The target is a DUF5615 domain-containing protein from Lewinellaceae, and the binder is an 83-residue minibinder. Every pose, contact and ranking described here comes from computer prediction; nothing has been tested in an assay. "Better" and "worse" therefore always refer to predicted binding.

Target sequence: MKFLVDTQLPFKLAVALRRMGFEASHTTDYKNGHLLDDEKIREIAIENQQVIITKDADFFNAYILFGAPPKVLYLTFGNISNKALLTYFQDHFEAIYDLFDADSEIIELSRAGYADRTLST

Starting design: MKIETLFKLIDIILKIIKEEIKKLKGKKREEYTKAYKRLKRHVANFRKSAKKKGKEEEESSLKQAREYLLHAEVLLSLVIKEQ

A model of the two together, with the target as the first chain:
Amino acid sequence: MKFLVDTQLPFKLAVALRRMGFEASHTTDYKNGHLLDDEKIREIAIENQQVIITKDADFFNAYILFGAPPKVLYLTFGNISNKALLTYFQDHFEAIYDLFDADSEIIELSRAGYADRTLST
Amino acid sequence: MKIETLFKLIDIILKIIKEEIKKLKGKKREEYTKAYKRLKRHVANFRKSAKKKGKEEEESSLKQAREYLLHAEVLLSLVIKEQ
Repeated sequence: MKFLVDTQLPFKLAVALRRMGFEASHTTDYKNGHLLDDEKIREIAIENQQVIITKDADFFNAYILFGAPPKVLYLTFGNISNKALLTYFQDHFEAIYDLFDADSEIIELSRAGYADRTLST
Repeated sequence: MKIETLFKLIDIILKIIKEEIKKLKGKKREEYTKAYKRLKRHVANFRKSAKKKGKEEEESSLKQAREYLLHAEVLLSLVIKEQ
């Protein structure tokens, strides 16, 4: 399972995920990746079978409108330091990974922990 | 709160979404209609499943009903913003 860290999130988050043993890239790994709009980032994630990690509501809204793919990890911390962000990922990401592996499609991660936002039957 | 109250709220919001979609045109009307139909289908399937589970799974069913309510509220907000 592969992850794509959105431009507005720090590159070191992708590095931290790789150090934890997960396949992760950052949008700046692509040519002119910092210029990619949300639609292009979604297209890349679909083509490469990547889960998008983002704080941008546009990806959550696109899930509401179009569903998965792509799967989305939606961050709603507000203002947060990189150190605190990495700590939340260290604390919760293995559980979040297991939910995506069990066919969850969209998960919210916040200061309250994680919540599965997937439409289930 | 009872799960039937949540289903009534979801049904009300879905009805409003359907009416507000009529104000959209072209590709946007198509996209929102598809999203509405998908959500409606998931709610219908969940309602059927929740009836079978009974009281022992009531808390889990209430949690899931609140997720559908959230999705309905967000979709309504998006339809209104699109106008």

The starting design is predicted to lay its second and third helices against two neighboring parts of the target: the helical stretch F60 to F66, and the loop R117 to T121 that ends the chain. On the binder's helix 2, E31 rests against the target's F66, Y32 and A35 against L65, and L39 and H42 against L119, while the side chain of R38 hydrogen-bonds to the backbone of I64. On helix 3, E67 forms a salt bridge with R117, Y68 covers L119 and bonds to the backbone of S120, and L70 touches R117. H71 sits against Y63, I64 and L119 and bonds to the backbone of R117. V74, L75 and L78 complete the apolar contact with F60, N61, I64 and L65.

Each design below edits the best one so far, called the working design.

## Design 1: Y32->F and L78->S

With Y32->F on helix 2 and L78->S on helix 3, this design ranks far worse than the starting design, which remains the working design. Before the edits, Y32 lies against the target's L65, and L78 against N61, I64 and L65. Afterwards the prediction settles on no reliable placement, so no new contacts can be read. Serine is small and polar where leucine filled an apolar spot, which may contribute, but the two edits are not separated.

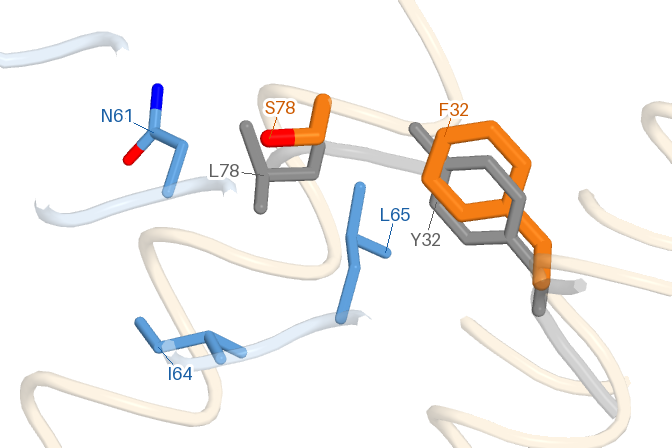
Close-up of Y32->F and L78->S, with the old side chains in gray, the new ones in orange, and the target's N61, I64 and L65 in blue. Dashes in these pictures mark polar contacts in a single prediction; the text goes by what most predictions agree on, which may be fewer bonds.

## Design 2: Q64->E, L70->F and L75->M

These three helix 3 edits together rank worse, and the working design stays as it was. Locally, little looks wrong. E64 hydrogen-bonds to the target's S120 and T121, where Q64 made only slight contact with S120. F70 keeps R117 and adds F60, and M75 still rests against I64. Elsewhere, though, R38 loses its bond to the backbone of I64, and L39 loses L119. Those losses may outweigh the gains, though which edit causes them is unclear.

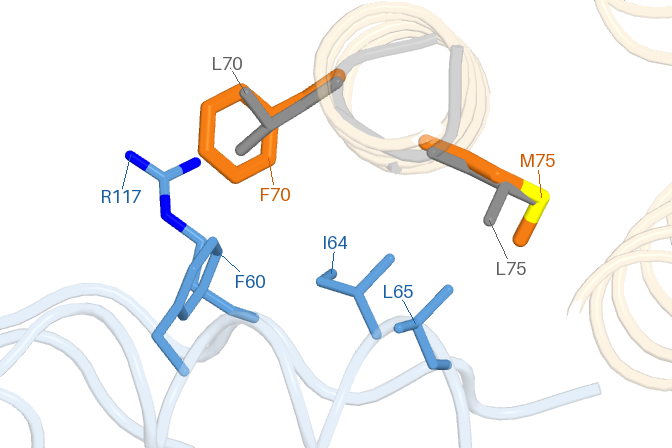
Close-up of L70->F and L75->M beside the target's F60, I64, L65 and R117.

## Design 3: H71->F

The single edit H71->F ranks far worse, so the starting design is still the working design. H71 touches the target's Y63, I64 and L119, and its side chain bonds to the backbone of R117. F71 touches all three residues, plus F60 and R117, but phenylalanine's side chain cannot make that hydrogen bond. Its loss is a likely part of the penalty. L39, L70 and L78 also give up contacts with L119, R117 and I64 respectively. More apolar contact at one position does not guarantee a better interface.

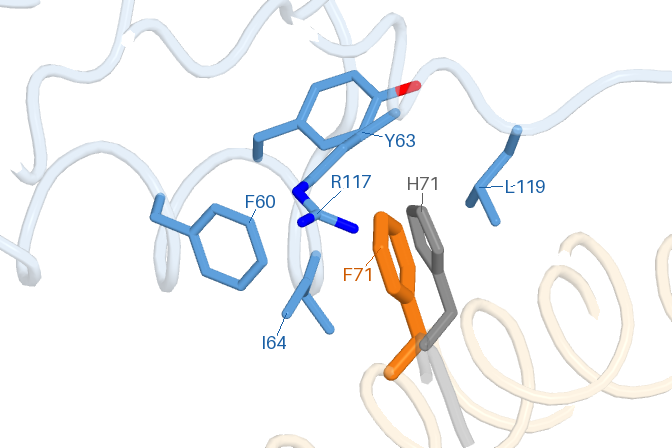
Close-up of H71->F beside the target's F60, Y63, I64, R117 and L119.

## Design 4: E67->K

E67->K, on helix 3, ranks better and becomes the new working design. The result is instructive because E67 had a salt bridge with the target's R117, and lysine carries the same positive charge as arginine. K67 instead lies along R117 and T118, and its side chain hydrogen-bonds to the backbone of T118. That new bond may matter more than the lost charge pairing. Nearby, R38 gains L119 and H42 gains S120, while Y68 moves its backbone-directed bond from S120 to L119 and L39 loses L119.

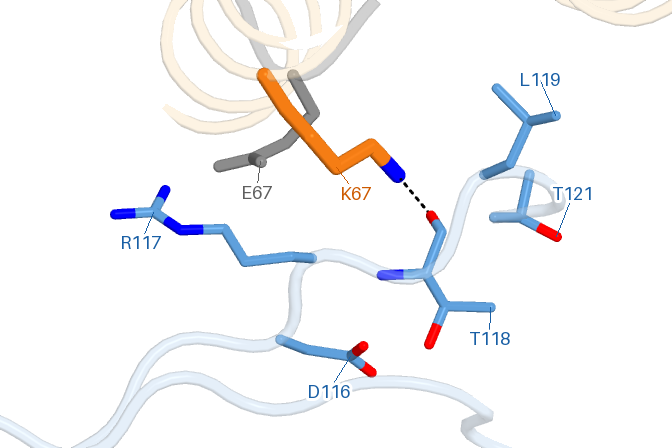
Close-up of E67->K beside the target's D116, R117, T118, L119 and T121.

## Design 5: Y68->S

Y68->S ranks about the same as the working design, which is kept. Y68 covers the target's L119 and bonds to its backbone; S68 hardly reaches it. Such a loss might be expected to hurt, but other contacts shift: H42 bonds to the backbone of S120, and K67 to the backbone of D116. These gains may offset what the smaller side chain gives up, along with R38's contact with L119 and K67's with T118.

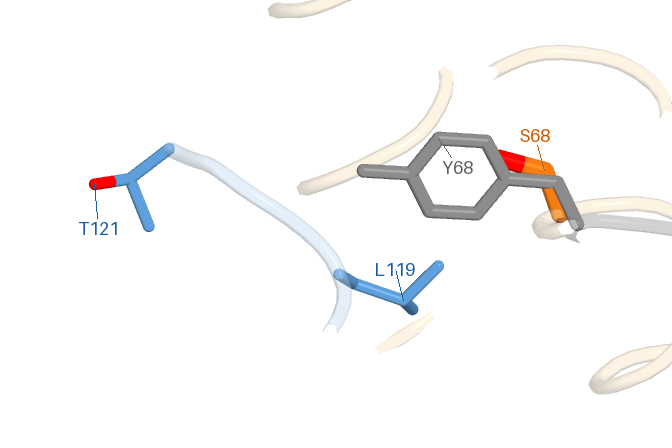
Close-up of Y68->S beside the target's L119 and T121.

## Design 6: L39->I, L75->I and L78->D

This combination ranks far worse, leaving K67 in place and the working design unchanged. Before the edits, L39 makes only slight contact with the target's L119, L75 lies against I64, and L78 meets N61, I64 and L65. The edited binder has no dependable predicted pose. Aspartate at 78 puts a negative charge where leucine met mostly apolar neighbors, a plausible source of trouble, though the isoleucines cannot be cleared.

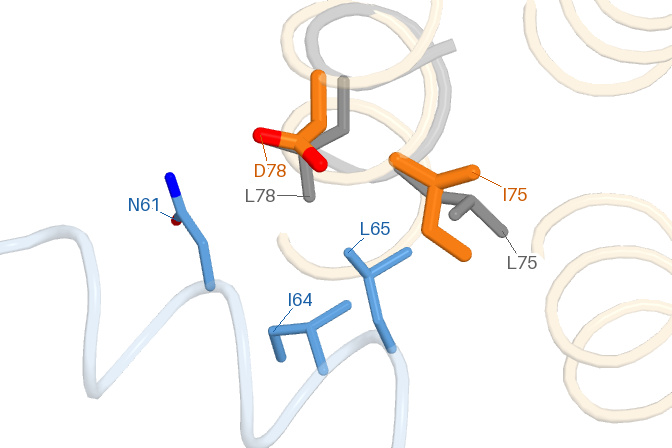
Close-up of L75->I and L78->D beside the target's N61, I64 and L65.

## Design 7: E31->R and R38->M

This pair of helix 2 edits ranks far worse, and the working design carries on. E31 rests against the target's F66. R38 does more: its side chain bonds to the backbone of I64 and L65 and also touches L119. Methionine could keep some apolar contact but cannot replace arginine's hydrogen bonds, which may explain part of the drop. With no trustworthy pose for the edited binder, the share owed to E31->R remains unknown.

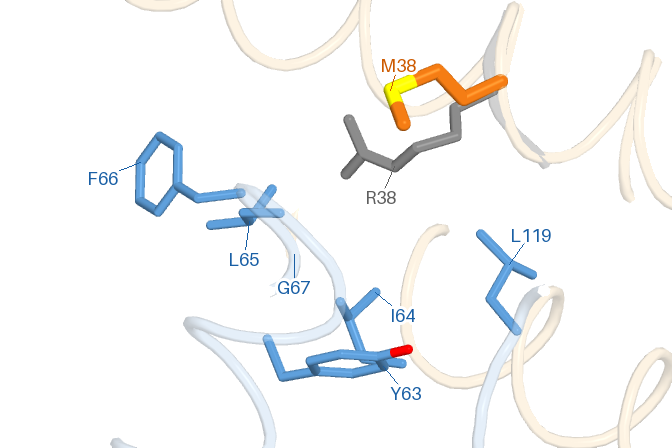
Close-up of R38->M, with the edited design laid onto the earlier design's pose, beside the target's Y63, I64, L65, F66, G67 and L119.

## Design 8: R38->L and H71->M

R38->L on helix 2 and H71->M on helix 3 together rank far worse, so the working design is again retained. Both original side chains hydrogen-bond to target backbone: R38 to I64 and L65, H71 to R117. Leucine and methionine are apolar and offer no equivalent, a reasonable explanation for the computed loss of a convincing pose. The pairing cannot show which replacement costs more.

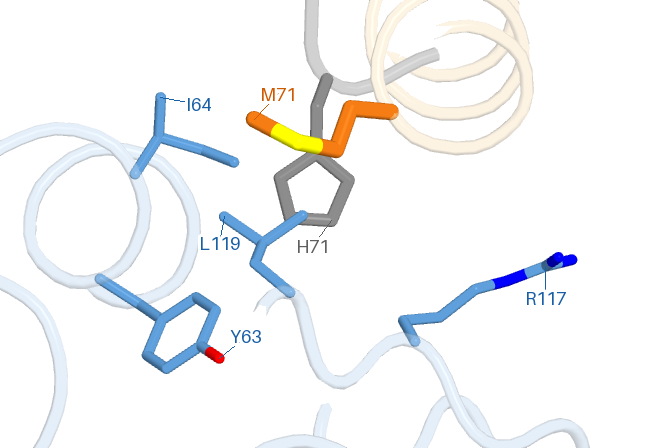
Close-up of H71->M beside the target's Y63, I64, R117 and L119.

## Design 9: H71->N and L78->Y

H71->N and L78->Y, both on helix 3, rank far worse, and the working design does not change. Asparagine is polar, like histidine, but smaller, so it may not span the same contacts with the target's Y63, I64, L119 and the backbone of R117. Tyrosine is bulkier than the leucine that meets N61, I64 and L65. Either edit could be responsible; the prediction yields no firm pose to decide between them.

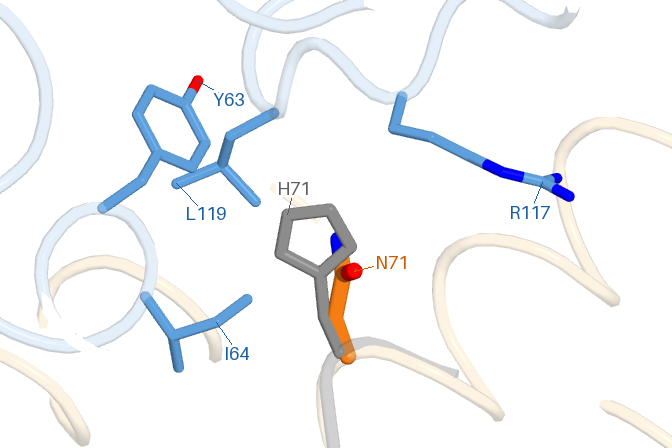
Close-up of H71->N, with the edited design laid onto the earlier design's pose, beside the target's Y63, I64, R117 and L119.

## Design 10: K67->N and V79->A

K67->N with V79->A ranks better, and this becomes the working design. K67 touches the target's R117 and T118 and bonds to the backbone of T118. N67 still touches R117, and its side chain bonds to the backbone of both R117 and T118. The extra bond is a plausible benefit of a short, uncharged polar side chain. V79 has no steady target contact before or after its edit, but its contribution was not tested separately.

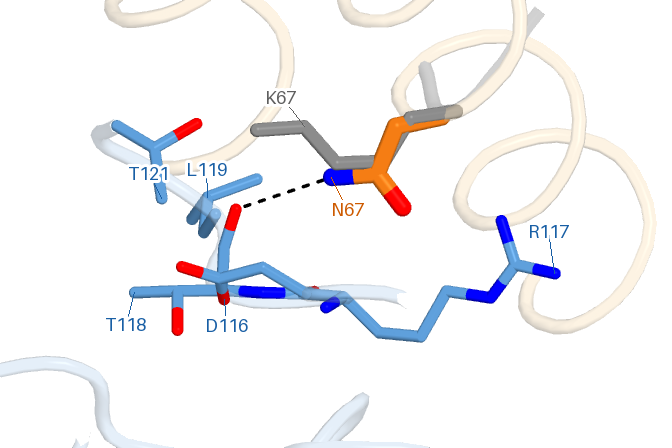
Close-up of K67->N beside the target's D116, R117, T118, L119 and T121.

## Design 11: E31->I and N67->E

E31->I and N67->E together rank worse, so N67 and A79 stay in the working design. I31 touches the target's F66 just as E31 did. E67 regains a salt bridge with R117 but loses the bonds N67 made to the backbone of R117 and T118, which may be the poorer exchange. R38 also loses L119 and H71 loses Y63, while L39 gains L119. Because the edits came together, E31->I may share the blame.

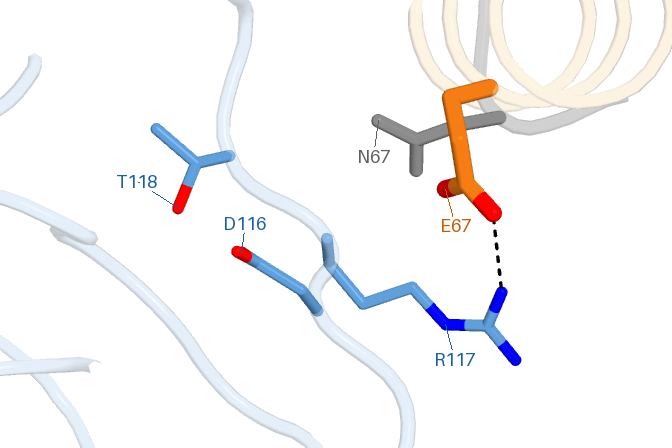
Close-up of N67->E beside the target's D116, R117 and T118.

## Design 12: M1->P and E30->K

M1->P at the start of the chain and E30->K on helix 2 rank about the same as the working design, which is kept. Neither position holds a steady contact with the target before or after. Even reversing the charge at 30 leaves the predicted ranking essentially level, consistent with a position away from the interface.

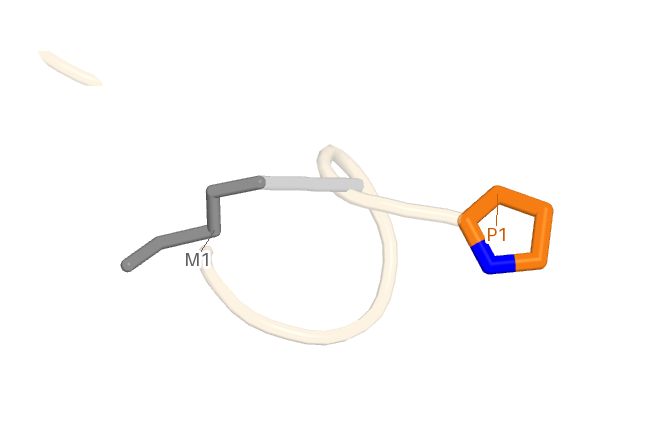
Close-up of M1->P, with the old binder laid onto the new pose; no target residue is close enough to be drawn.

## Design 13: L9->M, H42->K and V43->A

These three edits together rank better and give a new working design. Only position 42 has steady target contact: H42 touches L119 and S120, whereas K42 touches L119 and T121. Q64, unedited, now contacts S120, bonds to it, and bonds to the backbone of T118. N67 loses its bonds to the backbone of R117 and T118, so the gain has a cost. The new contacts of Q64 may account for some of it, but the contacts cannot assign credit among the three edits.

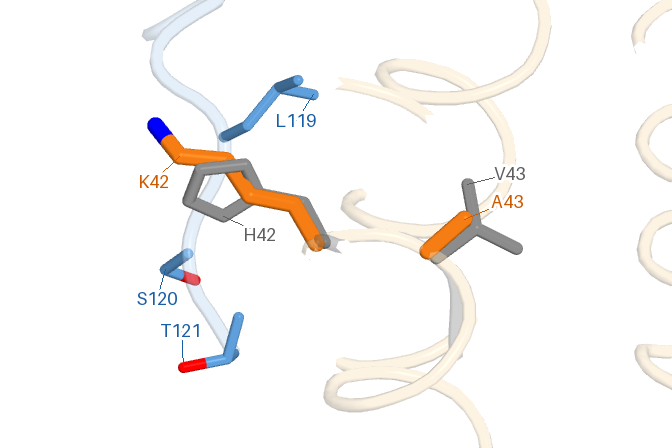
Close-up of H42->K and V43->A beside the target's L119, S120 and T121.

## Design 14: Y68->W

Y68->W ranks far worse, and the working design with K42 stands. W68 still covers the target's L119 but loses the bond Y68 made to the backbone of S120. Nearby, K42 loses L119, N45 loses T121, and Q64 loses the backbone of T118. Since small serine was tolerated at 68 in an earlier working design, the lost bond alone is a weak explanation; tryptophan's bulk may disturb its surroundings.

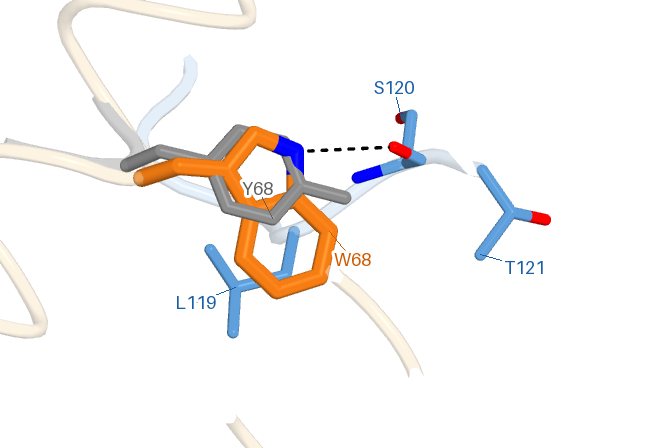
Close-up of Y68->W beside the target's L119, S120 and T121.

## Design 15: Y32->E and Y68->M

Y32->E and Y68->M together rank far worse, so the working design is untouched. Y32 lies against the target's L65, while Y68 covers L119 and bonds to the backbone of S120. Glutamate would set a negative charge against apolar L65, a likely mismatch, but Y68->M changes a second contact at the same time. The prediction gives no pose sound enough to separate them.

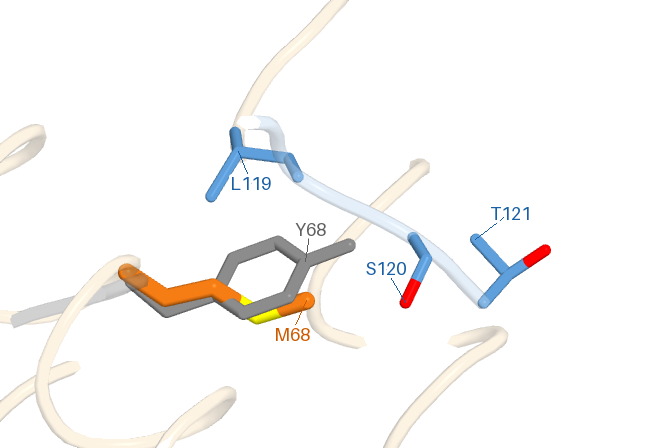
Close-up of Y68->M, with the edited design laid onto the earlier design's pose, beside the target's L119, S120 and T121.

## Design 16: Y32->F and L78->V

Y32->F and L78->V rank about the same, so neither is carried forward. F32 keeps the contact with the target's L65, and V78 keeps N61. F46 also gains T121, and V74 gains N61, without a clear change in ranking. Both edits preserve the apolar or aromatic character of their positions, which may be why the pair is tolerated.

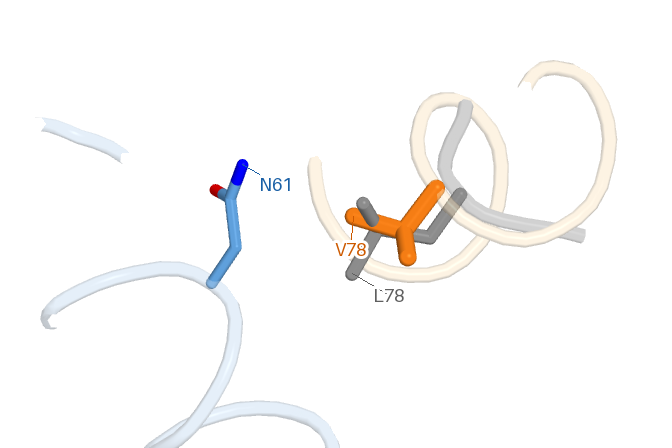
Close-up of L78->V beside the target's N61.

## The final design and what the target wants

The best design overall is the one from design 13, carrying L9->M, H42->K, V43->A, E67->N and V79->A relative to the start. It ranks far better than the starting design, and its predicted interface is confident.

Final design: MKIETLFKMIDIILKIIKEEIKKLKGKKREEYTKAYKRLKRKAANFRKSAKKKGKEEEESSLKQARNYLLHAEVLLSLAIKEQ

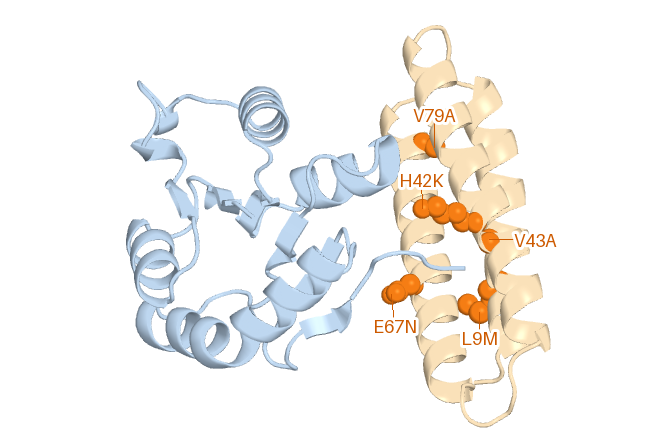
The whole final complex, with the target in pale blue, the binder in pale orange, and the side chains that differ from the start as orange spheres.

The predictions favor a binder that combines an apolar surface with well-placed polar side chains. Against the target's F60 to F66 helix, positions 32, 35, 74, 75 and 78 supply the apolar contact. Position 32 accepts tyrosine or phenylalanine, and 78 accepts leucine or valine. Serine, aspartate and tyrosine at 78, and glutamate at 32, appear only in failed combinations, so they are best treated as risks rather than proven faults. A35 and V74 were never varied.

The target's exposed backbone favors side chains that can hydrogen-bond. H71 is the clearest case: phenylalanine alone is expected to hurt badly, and methionine and asparagine fail in combinations. R38 looks similar, though its apolar replacements were never tested alone. At 67, lysine outranks glutamate, and asparagine, introduced with V79->A, ranks better still; a salt bridge to R117 is not enough to favor glutamate.

Near L119 to T121, the final design uses K42, N45, S49, Q64 and Y68. Lysine at 42 arrived with two other edits, so its own value is uncertain. At 68, tyrosine works and serine was tolerated earlier, but tryptophan is best avoided. Across the interface, the predictions favor keeping the hydrogen bonds to backbone and the apolar fit together, rather than trading one for more of the other.